A proline in a loop between two strands marks the site studied here, on an acetyltransferase from Hyphomicrobiales (possibly a single domain of the protein). The binder was a nanobody, numbered sequentially along its chain rather than by an antibody scheme. All structures and binding effects were computed, and only experiments could confirm them.

Target sequence: MTQTVQHDPSRHRFELAVDGETVFTEYRLTPGVITFLHTLTPPRLRGRGLAAIVVKAALDYARSEKLQVVPACWYVNEYIDTHPEFQDLRVQRAT

Starting nanobody: EVQLVESGGGLVQAGGSLRLSCVASGISIDDDQIAWYRQPPGNERDWVATIFNDVPYVADSVKGRFTVSRDNAKNTLYLQMNSLEPEDTATYYCWDWEEEIWGQGTLVTVSS

Structure prediction before any mutation:
């Protein structure tokens, strides 16, 4: 059974419910661009790879919607650094 | 009332520079809510630049040539455009994500 990430557009986040707690990544959406602001893994759930599952689903969504990605969240930026298949989505820092 | 007013556009030779301003009223620029877009003649509006948490981001096509900055005291977002190319010709707009509004735009024409 695969864990299923839910997209909550009204709260601007992708989330995964595990053991009564929620792992999520929060975004802002502007025309053509999604900005990932904050990724949270509850302390009890850390070390299980759950944030990676959430972020992957969020980046798959960004690709399907043809959005450019601003990784303002440290976790999302590092995830993209280590996952070449998503690097074409990431916008450039202006130095 | 929320309002965005762009200025600083004009005619410039290729290789030249311009600085655009976007003055916001009714909202605060320091909420990371406002970004630069451009619409080339006969084309869709494309994202150009955003500043979030004091980190500037730019579209790949303008990296190394454009920078974005803000002055919170003046409630103003800036776009510094250097090494301009004819394909940079467009109307440049600000967009506010909270109110989902555009400014009226400022035209930049880059001649060869």

In the starting model, nanobody Tyr37, Trp95 and Trp102 surrounded that proline, target Pro31. CDR1 and CDR3 reached target Arg28, while CDR2 ran alongside target residues 91 to 94. Each candidate was made from, and compared with, the best design so far, called the template. All mutations were in the nanobody.

## Candidate 1: V58T

Val58 in CDR2 formed a backbone hydrogen bond with target Gln92 and rested against target Ala94. V58T ranked worse. Threonine kept the bond but lost the Ala94 contact, suggesting that a methyl group suited this spot better than a hydroxyl.

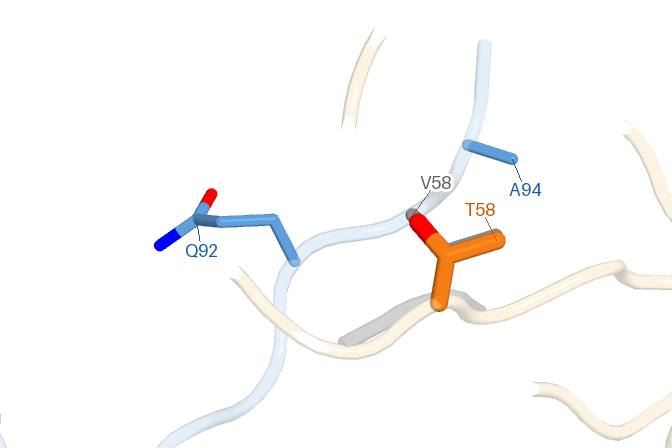
V58T beside target Gln92 and Ala94, with the old side chain gray, the new one orange and target residues blue. Each close-up shows one of several predicted models, with close polar atoms joined by dashes; some don't hold up in repeat predictions, and the text doesn't count them.

## Candidate 2: V55Q

Val55, also in CDR2, lay against target Arg93. The V55Q candidate underperformed in silico. Glutamine only grazed the arginine, so a flexible polar side chain may have been a poorer partner for its aliphatic stem.

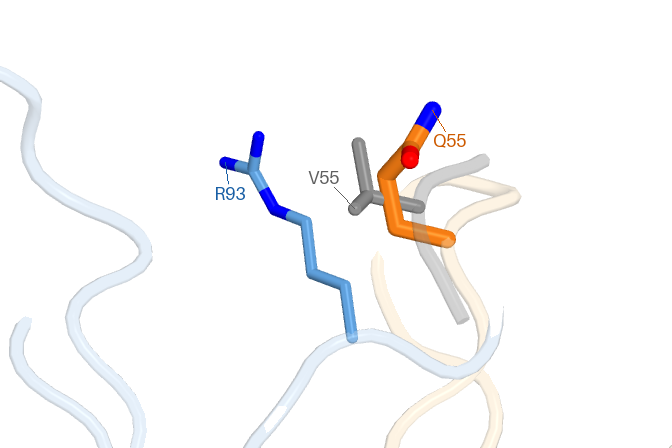
V55Q near target Arg93.

## Candidate 3: Y57W and V58P

CDR2 Tyr57 contacted target Val70, Val91 and Arg93, and Val58 bonded to the backbone of target Gln92. Together, Y57W and V58P were predicted to be very harmful. The nanobody could not be placed reliably. Proline lacks a backbone NH and might have disrupted the pairing with Gln92, but this candidate could not separate the two mutations.

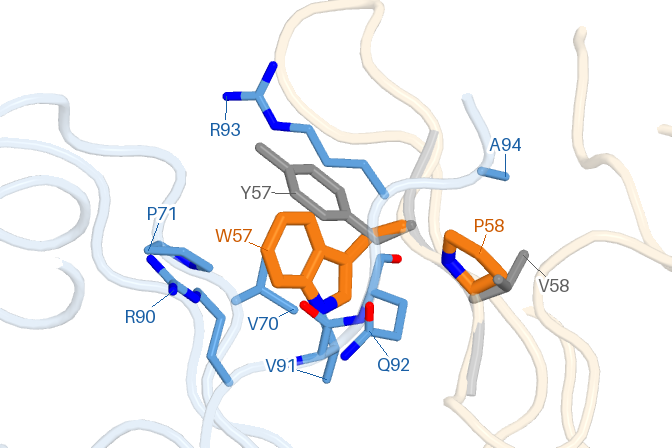
Y57W and V58P overlaid on the template's pose, near target Val70, Pro71 and residues 90 to 94.

## Candidate 4: P56G

Pro56 in CDR2 touched target Ala94 and shared a backbone hydrogen bond with it. P56G ranked better and became the template. Glycine kept the bond without the side-chain contact. Elsewhere, nanobody Gln33 gained a hydrogen bond to target Thr35, while Asp32 and Val55 loosened from target Arg28 and Arg93, respectively. A more flexible backbone may have let the loop settle more comfortably.

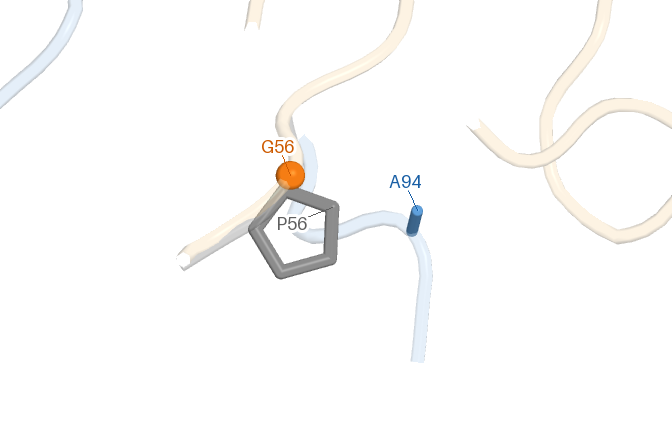
P56G next to target Ala94.

## Candidate 5: V55G

In this template, Val55 only brushed target Arg93. V55G was predicted to be harmful. Glycine stayed at the fringe of the arginine, and new contacts elsewhere, including a hydrogen bond from nanobody Tyr57 to Arg93, did not explain the decline. Valine may have helped hold the loop's shape.

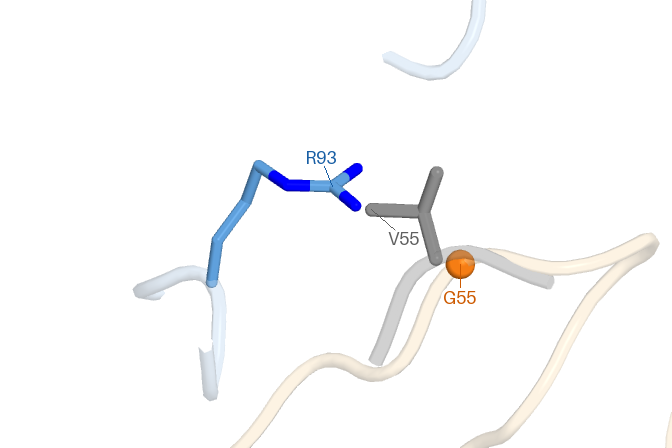
V55G near target Arg93.

## Candidate 6: V58P

Val58 still paired with the backbone of target Gln92 and touched target Ala94. On its own, V58P ranked far worse. The nanobody adopted a different pose, in which Pro58 had no lasting contact with the target. This supported the idea that the position needed a backbone able to pair like a strand.

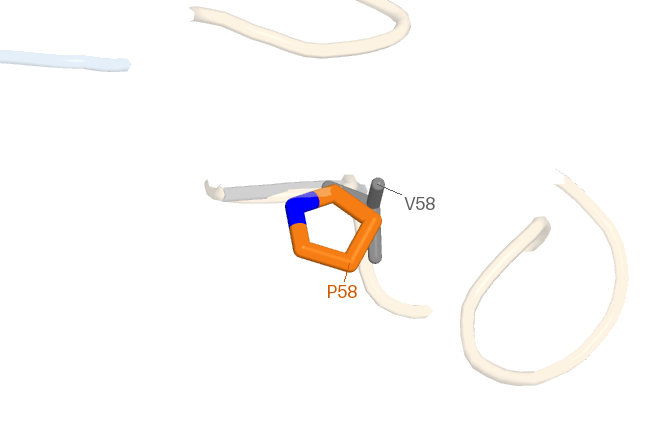
V58P with the template overlaid on the candidate's pose, where no target residue is near enough to be drawn.

## Candidate 7: Y57R and V58A

Y57R replaced the ring lying on target Val70, Val91 and Arg93, and V58A shortened the side chain against target Ala94. The pair underperformed severely in silico, and the model gave no dependable binding position. A positive charge near Arg93 and the loss of nonpolar surface were both plausible causes, though neither was isolated.

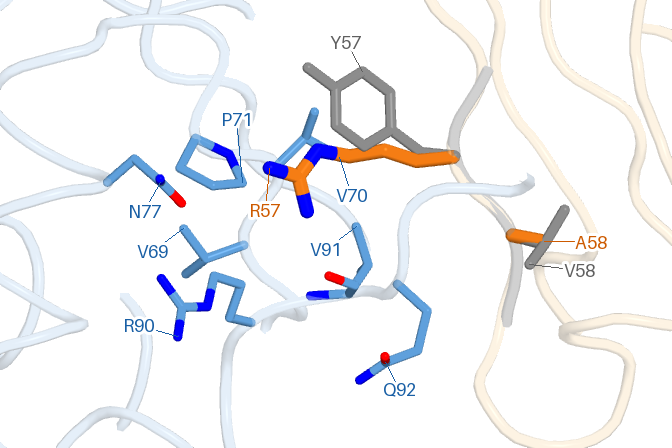
Y57R and V58A overlaid on the template's pose, near target residues 69 to 71, Asn77 and residues 90 to 92.

## Candidate 8: Y57W

Y57W alone altered the tyrosine covering target Val70, Val91 and Arg93. It outperformed the template in silico and was carried forward. Tryptophan kept those contacts and also reached target Pro71, so its larger ring probably covered this mostly nonpolar patch more fully. That pointed to V58P as the likely problem in candidate 3.

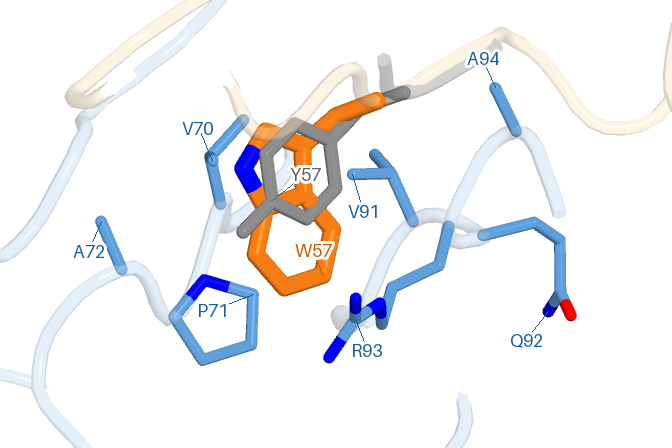
Y57W among target residues 70 to 72 and 91 to 94.

## Candidate 9: W97E

In the current template, CDR3 Trp97 contacted target His12, Arg28 and Thr30 and hydrogen-bonded to the backbone of target Leu29. W97E ranked far worse. Glutamate still touched Arg28 and Thr30 but lost His12 and the hydrogen bond. A charge complementary to the arginine apparently could not replace a broad ring carrying an NH donor.

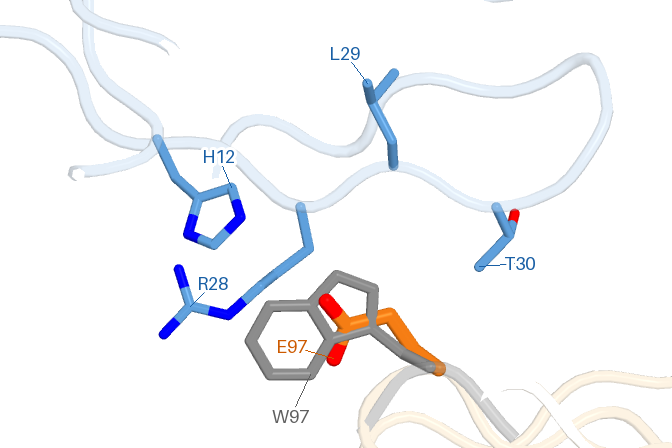
W97E beside target His12, Arg28, Leu29 and Thr30.

## Candidate 10: V58Y

V58Y put an aromatic ring in place of the valine that paired with target Gln92 and touched Ala94. The mutation was predicted to be harmful. Both interactions survived, and nanobody Val55 regained target Arg93, so the contacts offered no clear explanation.

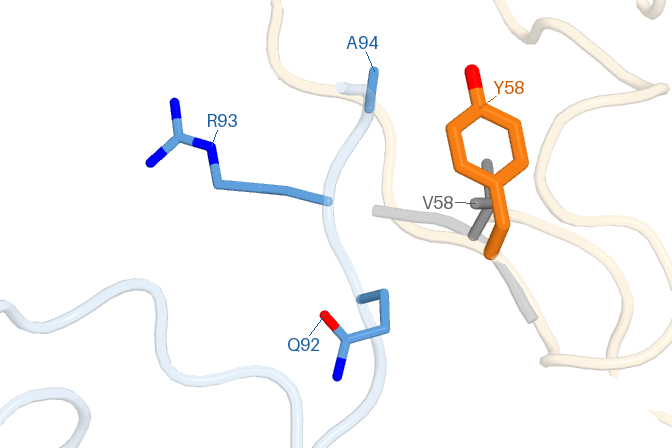
V58Y alongside target Gln92, Arg93 and Ala94.

## Candidate 11: D32E

Asp32 in CDR1 made only glancing contact with target Arg28. With D32E, the design ranked worse. The longer acid came into no firmer contact with the arginine, and the reason for the decline was unclear.

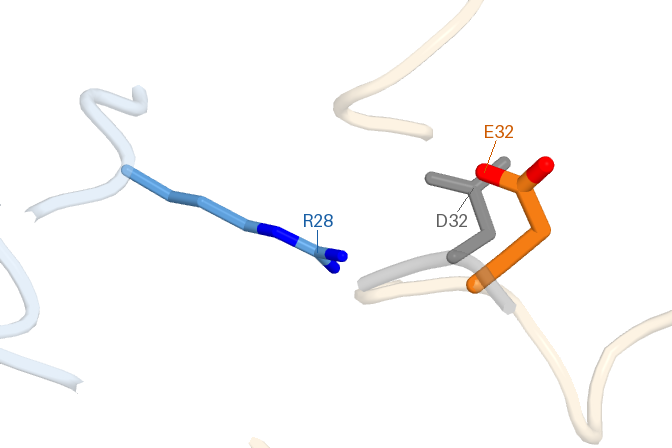
D32E near target Arg28.

## Candidate 12: F52V

Phe52 in CDR2 sat against target Leu37 and Ala72. F52V was predicted to be helpful, and this candidate became the template. Valine kept Ala72 but gave up Leu37, while nanobody Trp57 gained contact with target Gln92. The smaller side chain may have allowed CDR2 to seat more closely.

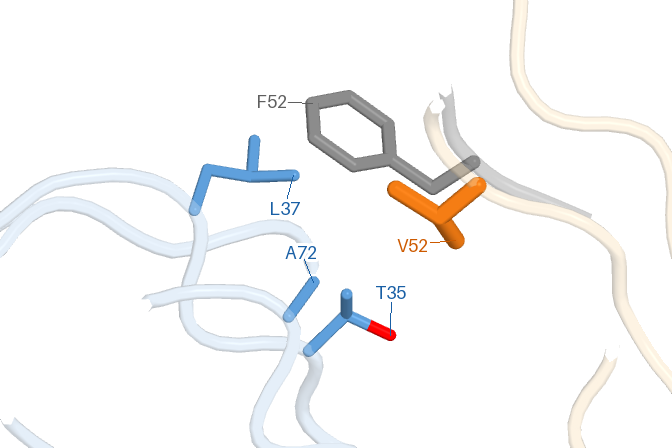
F52V near target Thr35, Leu37 and Ala72.

## Candidate 13: W97H

Trp97 still spanned target His12, Arg28 and Thr30 and bonded to the Leu29 backbone. W97H underperformed in silico. Histidine preserved everything except the His12 contact. Its milder penalty, compared with glutamate's, suggested that both the hydrogen bond and the full reach of tryptophan mattered.

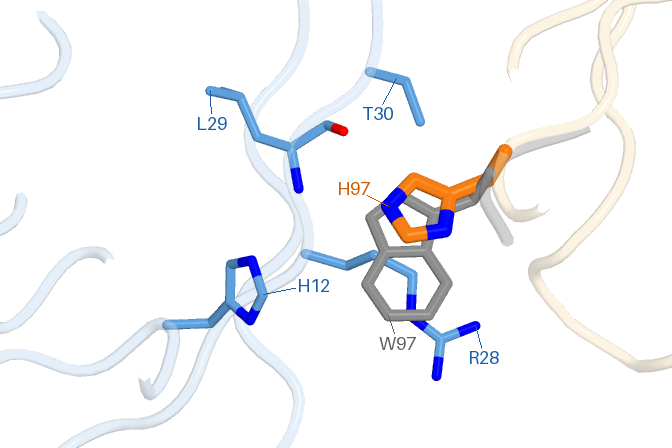
W97H beside target His12, Arg28, Leu29 and Thr30.

## Candidate 14: V58Y

V58Y was tested in the newer template, where Val58 lay against both target Gln92 and Ala94 while keeping its backbone bond. It again ranked worse. Tyrosine retained the bond and the Ala94 contact but no longer rested on Gln92, and nanobody Gln33 lost its bond to target Thr35. A compact side chain seemed to fit better.

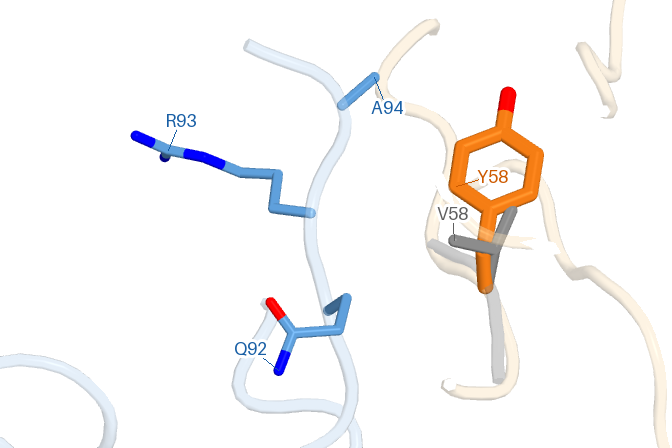
V58Y alongside target Gln92, Arg93 and Ala94.

## Candidate 15: W57V and W95Y

Trp57 covered target Val70, Pro71 and residues 91 to 93, while CDR3 Trp95 lay on target Thr30 and Pro31. Combining W57V with W95Y was predicted to be severely harmful. No trustworthy arrangement of the complex emerged. Shrinking both rings probably removed too much contact surface, although their separate shares were unknown.

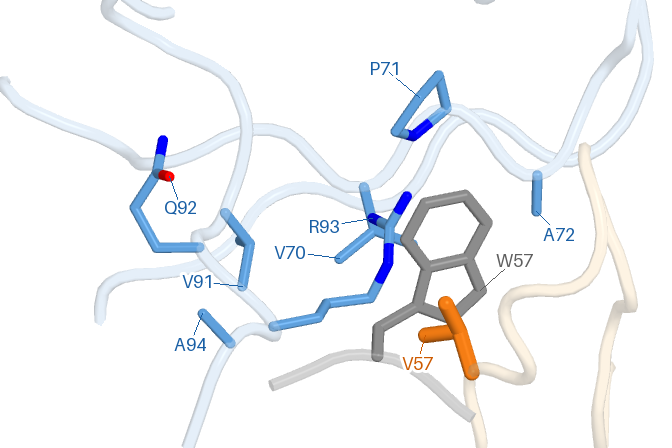
W57V among target residues 70 to 72 and 91 to 94.

## Candidate 16: D31K and G56P

CDR1 Asp31 skimmed target Arg28, and Gly56 bonded to the backbone of target Ala94. D31K with G56P ranked worse. Lys31 made no persistent contact. Pro56 kept the bond and restored the side-chain contact with Ala94, but nanobody Val58 no longer lay against target Gln92. The result agreed with the earlier preference for glycine, though a lysine near Arg28 could also have contributed.

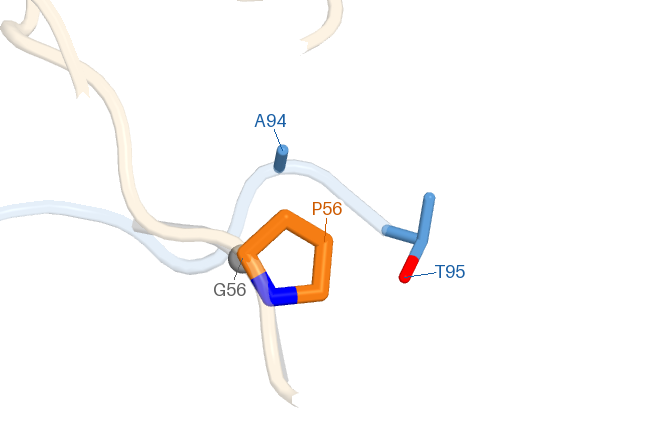
G56P next to target Ala94 and Thr95.

## Candidate 17: D30E and Q33L

In CDR1, Asp30 had no stable target contact, whereas Gln33 touched target Arg28 and hydrogen-bonded to Thr35. D30E with Q33L outperformed the template in silico and replaced it. Glu30 remained unengaged, Leu33 nestled against Arg28 and Thr35, and nanobody Val55 returned to target Arg93. Nonpolar contact may have been worth more than the lost hydrogen bond, but neither mutation was tested alone.

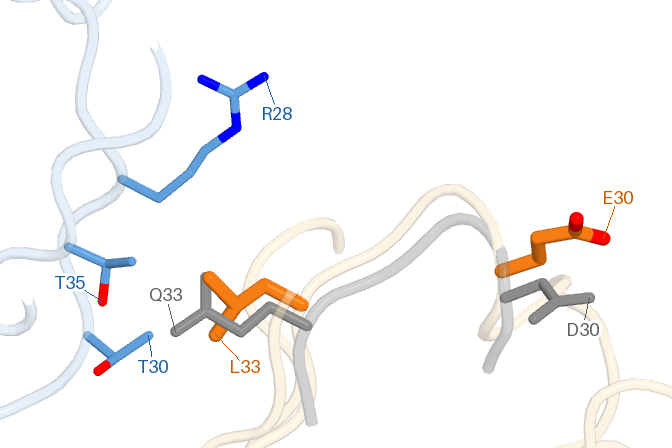
Q33L and D30E with target Arg28, Thr30 and Thr35.

## Candidate 18: W95R

Trp95 lay across target Thr30 and Pro31. W95R was predicted to be harmless but brought no gain, so the template was kept. Arginine lost Thr30 yet still touched Pro31, perhaps because its long side chain could stand in for part of the ring.

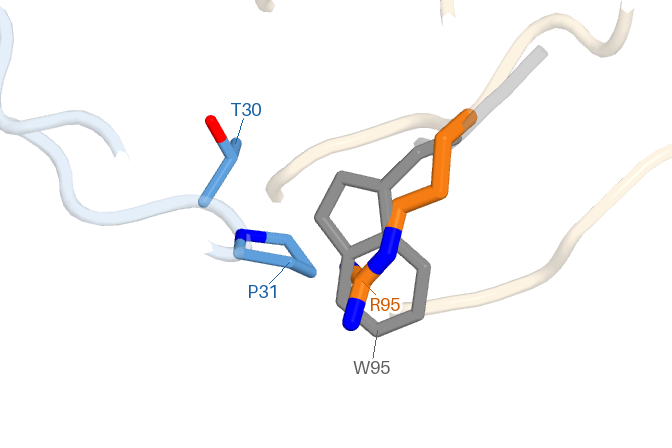
W95R beside target Thr30 and Pro31.

## Final design and target preferences

Candidate 17 was the best design overall, carrying D30E, Q33L, F52V, P56G and Y57W. It ranked far better than the starting nanobody, and its interface was predicted with confidence.

Final sequence: EVQLVESGGGLVQAGGSLRLSCVASGISIEDDLIAWYRQPPGNERDWVATIVNDVGWVADSVKGRFTVSRDNAKNTLYLQMNSLEPEDTATYYCWDWEEEIWGQGTLVTVSS

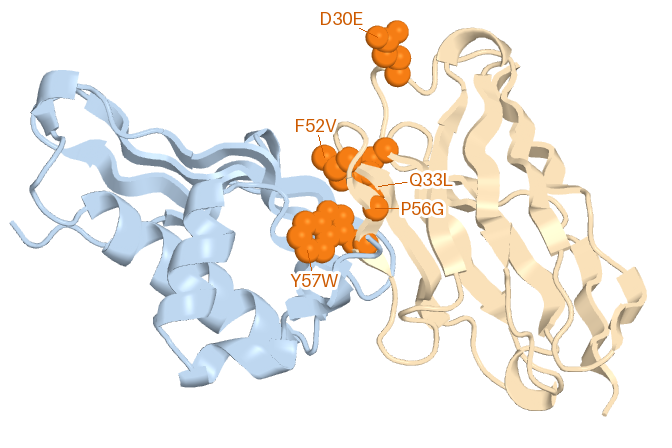
The final complex, with the target pale blue, the nanobody pale orange and side chains that differ from the start as orange spheres.

The predictions favored two tryptophans: nanobody Trp57 over target Val70, Pro71 and residues 91 to 93, and Trp97 across target His12, Arg28 and Thr30, bonded to the Leu29 backbone. In CDR2, they favored backbone pairing with target Ala94 and Gln92 through a flexible Gly56 and a compact, nonpolar Val58, along with valines at 52 and 55. Leucine at 33, against target Arg28 and Thr35, was favored in combination with Glu30.

Nanobody Tyr37 and Trp102 held target Pro31, Trp47 covered target Val33, Val70 and Val91, and Asp60 and Lys63 bonded to target Gln92, but these framework positions were never varied. Position 95 tolerated either tryptophan or arginine.

The predictions argued most strongly against proline at 58, glutamate at 97, and the paired mutations that removed the aromatic ring at 57. They also disfavored threonine or tyrosine at 58, histidine at 97, glutamine or glycine at 55, and glutamate at 32.